Target, the Inhibitor I9 domain of subtilisin-like protease 3 from Arthroderma benhamiae: SYIVVMKDGVTAEDFDSHISSVAATHSLNKAKRGSETVGHKDSFNINGWRAYNGHFDEATIESILKDDKVNYVEHDRVVKLA

Starting antibody Fv: VH: QVQLQESGPGLVAPSQSLSITCTVSGFSLTDYYVNWVRQPPGKGLEWLGMIDYDGDTYYNSALKSRLSISKDNSKSQVFLKMNSLHTDDTARYYCARYSLLILDYWGQGTTLTVSS VL: DIVLTQSPASLSASVGETVTITCRASGNAYKLLAWYQQKQGKSPQLLVYYINRLADGVPSRFSGSGSGTQYSLKINSLQPEDFGSYYCQHSEDTSATFGGGTKLEIK

Predicted structure:
Amino acid sequence: SYIVVMKDGVTAEDFDSHISSVAATHSLNKAKRGSETVGHKDSFNINGWRAYNGHFDEATIESILKDDKVNYVEHDRVVKLA
Amino acid sequence: QVQLQESGPGLVAPSQSLSITCTVSGFSLTDYYVNWVRQPPGKGLEWLGMIDYDGDTYYNSALKSRLSISKDNSKSQVFLKMNSLHTDDTARYYCARYSLLILDYWGQGTTLTVSS
Amino acid sequence: DIVLTQSPASLSASVGETVTITCRASGNAYKLLAWYQQKQGKSPQLLVYYINRLADGVPSRFSGSGSGTQYSLKINSLQPEDFGSYYCQHSEDTSATFGGGTKLEIK
Repeated sequence: SYIVVMKDGVTAEDFDSHISSVAATHSLNKAKRGSETVGHKDSFNINGWRAYNGHFDEATIESILKDDKVNYVEHDRVVKLA
Repeated sequence: QVQLQESGPGLVAPSQSLSITCTVSGFSLTDYYVNWVRQPPGKGLEWLGMIDYDGDTYYNSALKSRLSISKDNSKSQVFLKMNSLHTDDTARYYCARYSLLILDYWGQGTTLTVSS
Repeated sequence: DIVLTQSPASLSASVGETVTITCRASGNAYKLLAWYQQKQGKSPQLLVYYINRLADGVPSRFSGSGSGTQYSLKINSLQPEDFGSYYCQHSEDTSATFGGGTKLEIK
């Protein structure tokens, strides 16, 4: 599982639009590969800090990282433990 | 613990074939790509290719005609084969795990010398 | 495929100095630019990923920056353990490529 962290100042609308785009990309990649990846799971908004978790293949991660509203992607260990 | 370890023949004659094995532990080959990278003595890193979750392969275009990467998921092994060896193929060969588009864990490498 | 041109190829510096290594990409590398450190006789290790994020255990004297086609690694206040080789790398789902490397030597 991975966490995708958005840049500071990303609006709720941009966040939702990004997640919708990722879901579409994930569905196409899952269908192509027959993957068992779940895709997007949960969203977080903590005092303007916006992030979501999920499980994605490398092609989807590439698309996520090419979005300039994304800050970084990490393994989802810190969020689960907190 | 994520670990990768390369093993190979060490010394091979020109025009012969190379076969190197990368044995992995601490992760599944169905969840991560593995890359092959080489480094000639005193020179820089050269990406050779990689193998994805499903066993599809991607290669450095300059070397593609001589390279073959395969894997055995049940044995946790990735294989690099290179044909028609030249002395210029003398290098240290590494395997490395690819996660989130990053080479996060590397093996120690194995040295191949191509000499008659 | 993106070609990375790294400069300088070699660099001599003293402990305590600040150095900058550059990496120019032949096309937009987006956030898909990482730096690896290789000490003499050792395997490469991830140093910086996604342009400017430090790998675990990497001291804050290292910093990455850049966008588009121009990227840099800066090392403030060099320490003896920082000498070695540095490589930038661009990665995609189906390919990867390294810069030519920079050898950082003690003056």

The site spans a helix bearing E58, E62, L65 and K66, strand residues Y2 and N71 to H75, and the separate helical residue R33. Initially, CDR-H3 reaches both helix and strands, CDR-H2 pairs with R33, and the VL loops line the helix and the N71–H75 strand.

Numbering is sequential along each chain. Antibody residues are labelled VH or VL, and unlabelled residues are the target's. All structures and binding effects here come from computation, not measurement.

## Candidate 1

VH L101→M, in CDR-H3, is predicted to be harmless, and the starting design remains the current lead. Methionine keeps the backbone hydrogen bond to E58 and the contact with E62, while trading I61 for L65. One hydrophobic contact apparently substitutes for another.

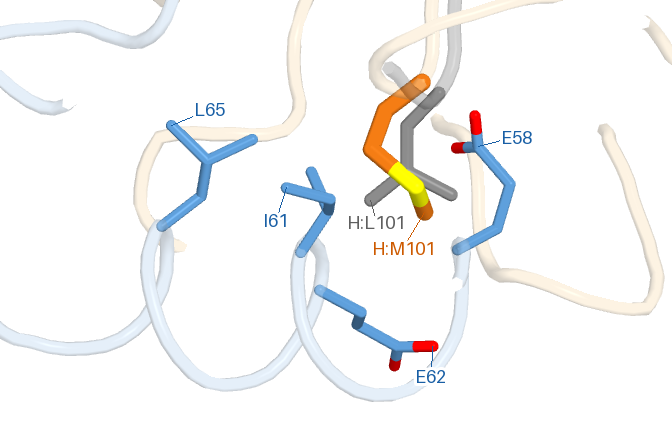
VH L101→M beside target E58, I61, E62 and L65, with the old side chain gray, the new one orange and target residues blue. Here and below, any dashes link polar atoms that lie close in one sampled model; the text counts only contacts that most of the models share.

## Candidate 2

With VH Y32→Q, D52→G and Y53→V, plus VL E92→H, predicted binding is weaker. CDR-H2 gives up the VH D52 salt bridge to R33 and the hold of VH Y53 on D57 and the E58 backbone, while VH Q32 only grazes H75. These losses probably outweigh new bonds from VL H92 to E62 and from VL D93 to R33.

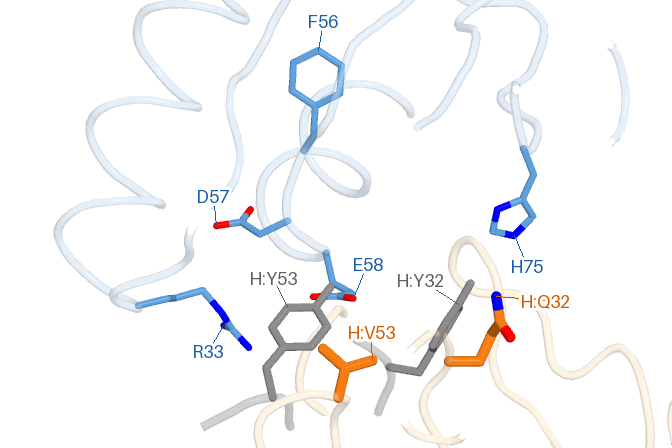
VH Y53→V and Y32→Q with target R33, D57, E58 and H75.

## Candidate 3

VH D54→Y and L101→M, together with VL D93→L and T94→S, make the modelled interaction stronger, and all are carried into a new lead. In CDR-H2, VH Y54 lies against R33 while VH D56 takes over the salt bridge. In CDR-L3, VL L93 preserves the contacts with E58, A59 and E62 but removes a negative charge beside these glutamates, plausibly easing repulsion. VH M101 made no difference alone and VL S94 has no lasting contact, but no single mutation can be credited.

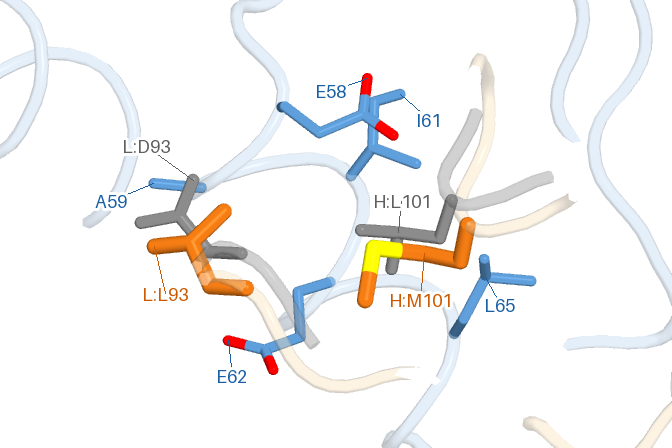
VH L101→M and VL D93→L with target E58, A59, E62 and L65.

## Candidate 4

Combining VH Y54→R and L100→R with VL R53→L and E92→Y is predicted to be very harmful. The complex cannot be modelled reliably, so the new contacts are unknown. Arginine could be repelled by R33 where VH Y54 lay, and may fit poorly among Y2, I61 and V73, which surround VH L100.

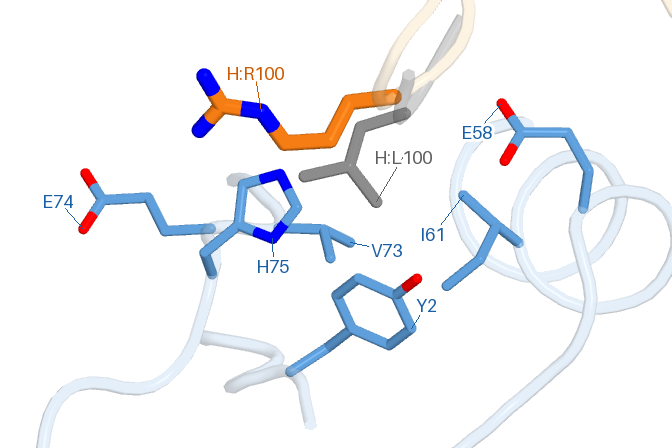
VH L100→R, laid onto the earlier design's pose, with target Y2, I61, V73 and H75.

## Candidate 5

Predicted binding is far weaker after VH Y54→M and VL L32→S, R53→K and L93→G. No dependable binding geometry emerges. In the current lead, VL L32 rests against L65 and K66, and VL L93 against E58 and A59. Shrinking both may strip support from the helix, although the other mutations could contribute.

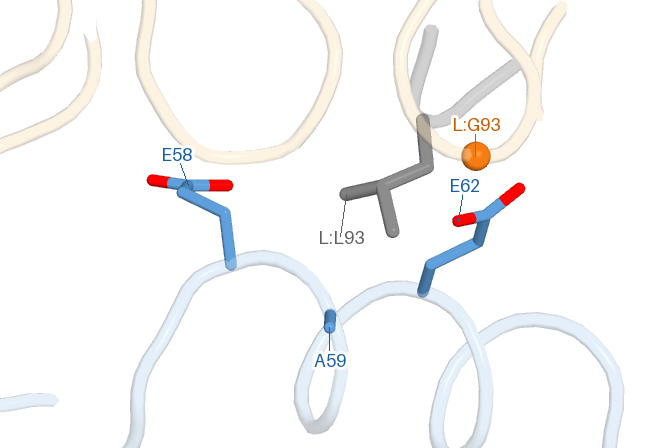
VL L93→G with target E58, A59 and E62.

## Candidate 6

VH L100→Q with VL Y30→N, L32→R and Y50→L makes the modelled interaction much weaker. Again the antibody's placement is uncertain. Polar or charged groups replace side chains that covered Y2, V73, L65 and K66, so loss of nonpolar contact is a reasonable but unconfirmed explanation.

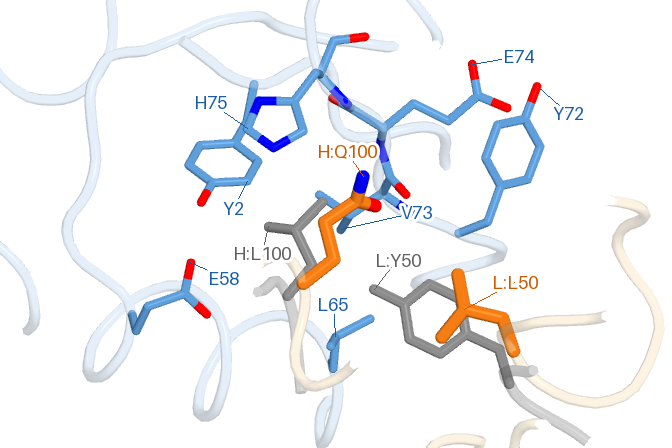
VH L100→Q and VL Y50→L with target Y2, L65, Y72 and V73.

## Candidate 7

The single mutation VL Y50→W, in CDR-L2, is predicted to be very harmful. Tryptophan touches L65, Y72 and V73 just as tyrosine does, but VH L100 loses V73 and E74, and VH Y32 loses H75. The larger ring seems to prop the heavy chain away from the strand.

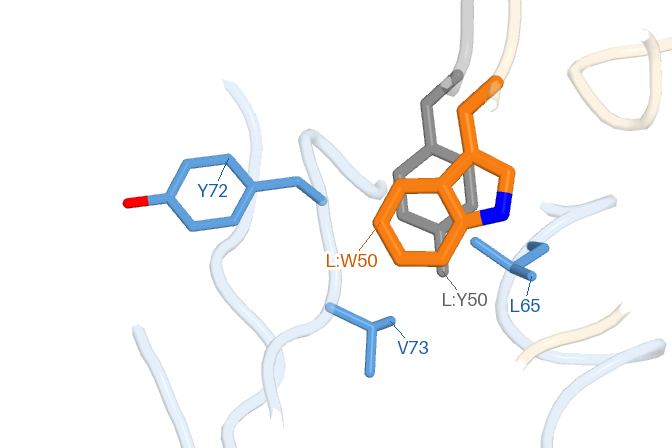
VL Y50→W with target L65, Y72 and V73.

## Candidate 8

VL L32→K, in CDR-L1, gives weaker predicted binding. Lysine forms a salt bridge with E62, but gives up leucine's snug contact with L65 and K66 and brings a positive charge near K66. The ion pair evidently fails to repay those costs.

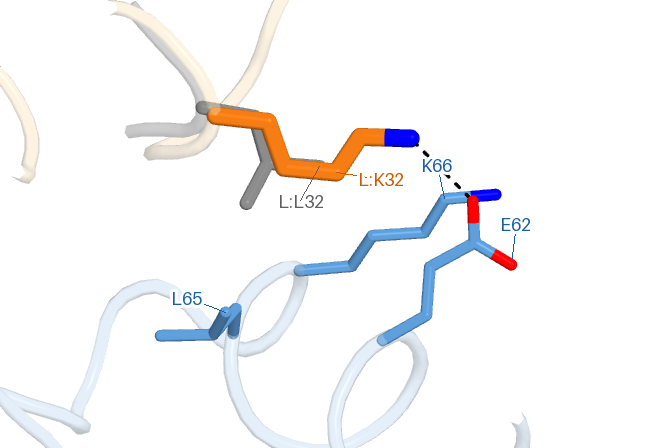
VL L32→K with target E62, L65 and K66.

## Candidate 9

The modelled interaction gets weaker with VH Y32→F, Y33→R and Y58→K, plus VL E92→Q. VH F32 still meets H75, and VH R33, in CDR-H1, gains a salt bridge to target E58. However, the hydrogen bonds to E58 from VH Y53 and from the backbones of VH L100 and M101 disappear. The arginine may compete with this existing network.

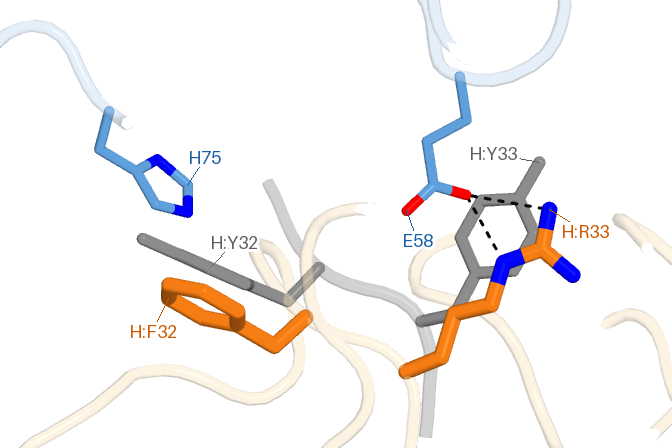
VH Y33→R and Y32→F with target E58 and H75.

## Candidate 10

VL Y50→Q is predicted to be helpful and becomes part of the current lead. Glutamine stays against L65 and V73 and adds a hydrogen bond to the V73 backbone, although the Y72 contact and some others elsewhere lapse. Set beside the tryptophan result, this suggests that the position suits a slim side chain whose polar tip can reach the strand backbone.

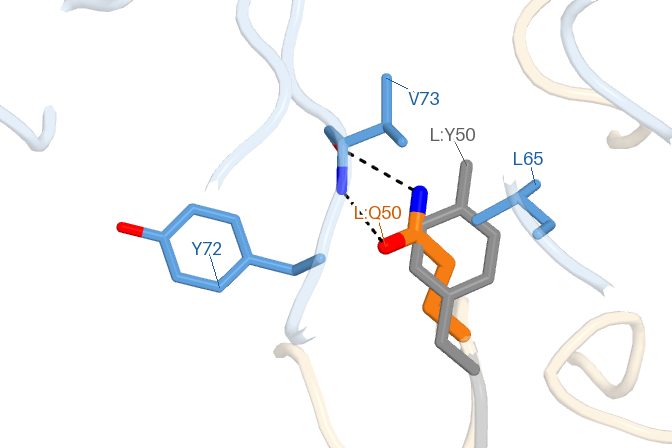
VL Y50→Q with target L65, Y72 and V73.

## Candidate 11

VH Y33→E, D56→E and Y98→F, with VL D56→N, leave predicted binding essentially unchanged and are not retained. VH E33 and F98 both still touch E58, VH E56 maintains the salt bridge to R33, and VL N56 stays off the target. Preserved contacts probably account for the tolerance, even with an extra acid near E58.

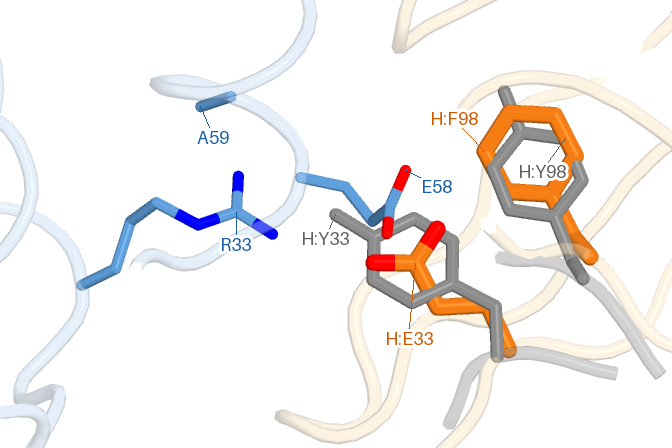
VH Y33→E and Y98→F with target R33, E58 and A59.

## Candidate 12

VH Y33→N with VL Y30→E, Q50→Y and E92→N makes predicted binding much weaker. Restoring VL Y50 removes the hydrogen bond to V73, undoing an earlier gain. VH N33 and Y98 lose touch with E58, and VH Y53 loses its bond to that residue's backbone. A new salt bridge from VL E30 to K66 does not rescue the combination.

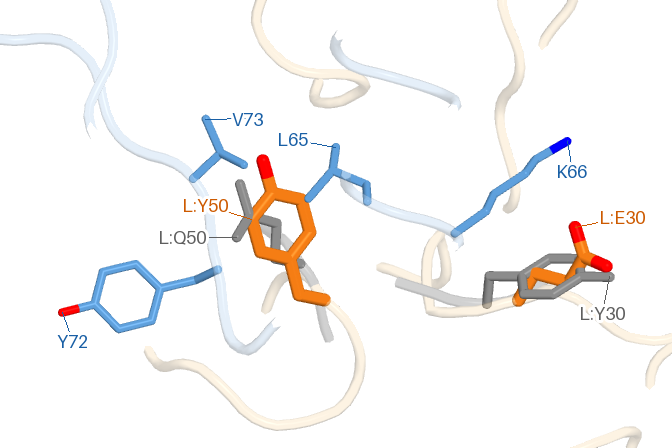
VL Q50→Y and Y30→E with target L65, K66, Y72 and V73.

## Candidate 13

On its own, VH L100→A in CDR-H3 is predicted to be harmful. The backbone hydrogen bond to E58 survives, but alanine cannot reach Y2, V73, E74 or H75. Leucine's side chain therefore appears to matter by filling the space against the strands.

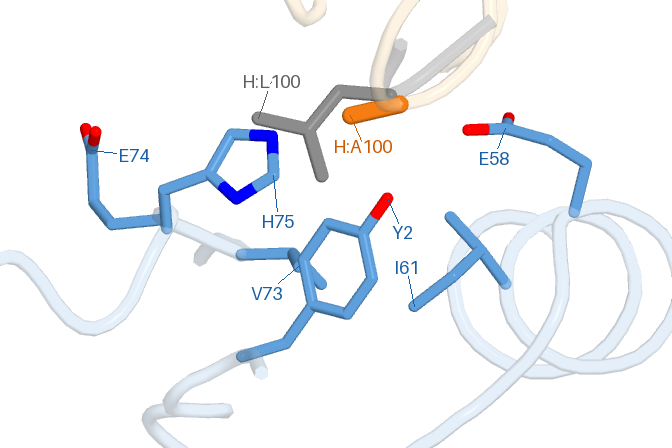
VH L100→A with target Y2, E58, V73, E74 and H75.

## Candidate 14

With VH Y53→E, Y58→E, Y98→K and S99→R, the modelled interaction gets stronger, and this set joins the current lead. In CDR-H3, VH R99 keeps serine's hydrogen bond to Y2 and, in place of the bond to H75, lays its long side chain against both rings. VL E92 also gains a salt bridge to K66. The other mutated residues make no lasting contact, and VH M101 loses its bond to E58. Arginine's broader contact is a plausible source of the gain, but it is not tested alone.

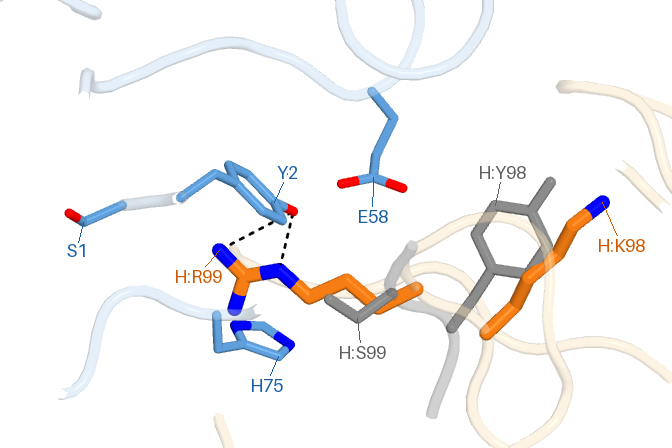
VH S99→R and Y98→K with target S1, Y2, E58 and H75.

## Candidate 15

Predicted binding is far weaker with VH Y54→D, R99→I and L100→V, plus VL Y30→A. VH I99 loses Y2, the shorter VH V100 loses E74, and VL A30 offers K66 less surface. VH D54 and E53 form salt bridges to R33, but VH D56 releases its own. Reduced coverage of the strands and R33 may be responsible, though the contacts do not single out a cause.

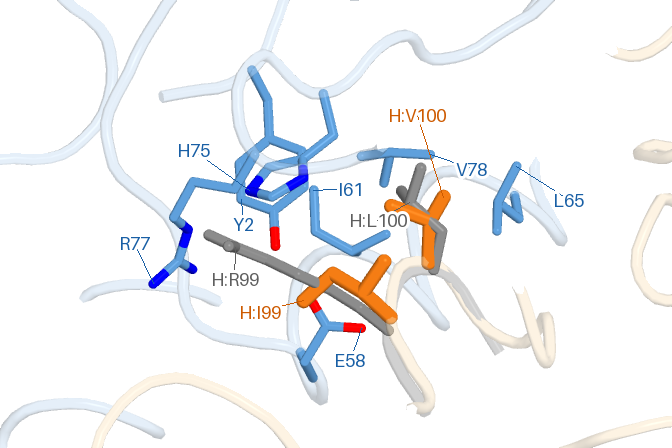
VH L100→V and R99→I with target Y2, E58 and H75.

## Candidate 16

VL L32→Y makes the modelled interaction weaker. Tyrosine retains L65 and hydrogen-bonds to the E62 backbone, but leaves K66, and the VL E92 salt bridge to K66 is lost too. Like lysine, it shifts toward E62, suggesting that leucine's compact fit against both L65 and K66 is what counts.

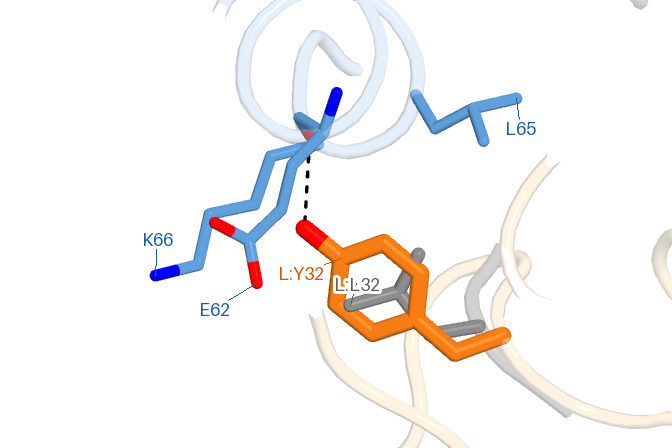
VL L32→Y with target E62, L65 and K66.

## Final design and target preferences

The best design is candidate 14, with a confidently modelled interface and far stronger predicted binding than the start. It carries VH Y53→E, D54→Y, Y58→E, Y98→K, S99→R and L101→M, and VL Y50→Q, D93→L and T94→S.

Final sequence: VH: QVQLQESGPGLVAPSQSLSITCTVSGFSLTDYYVNWVRQPPGKGLEWLGMIDEYGDTEYNSALKSRLSISKDNSKSQVFLKMNSLHTDDTARYYCARKRLMILDYWGQGTTLTVSS VL: DIVLTQSPASLSASVGETVTITCRASGNAYKLLAWYQQKQGKSPQLLVYQINRLADGVPSRFSGSGSGTQYSLKINSLQPEDFGSYYCQHSELSSATFGGGTKLEIK

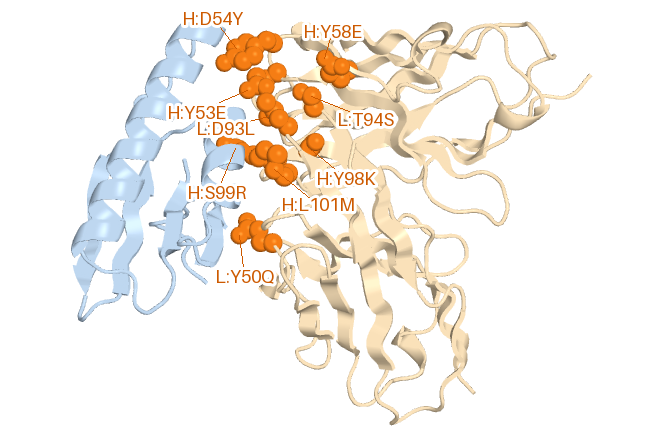
The whole final complex, with the target pale blue, the antibody pale orange and side chains that differ from the start as orange spheres.

The predictions favor a binder that fits closely along both the helix and the strands. Single mutations give the clearest guidance: leucine at VH 100 against Y2, V73 and E74, leucine at VL 32 against L65 and K66, and glutamine at VL 50 to bond with the V73 backbone. VH 101 accepts leucine or methionine.

Less certainly, because the evidence comes from combined mutations, they favor arginine at VH 99 against Y2 and H75, leucine at VL 93 beside E58 and A59, and tyrosine at VH 54 against R33, flanked by acidic residues at VH 52 and 56.

The predictions argue against enlarging the ring at VL 50, truncating VH 100, or placing lysine or tyrosine at VL 32. They also disfavor gaining a salt bridge to E58, E62 or K66 at the expense of close nonpolar contact or backbone hydrogen bonds.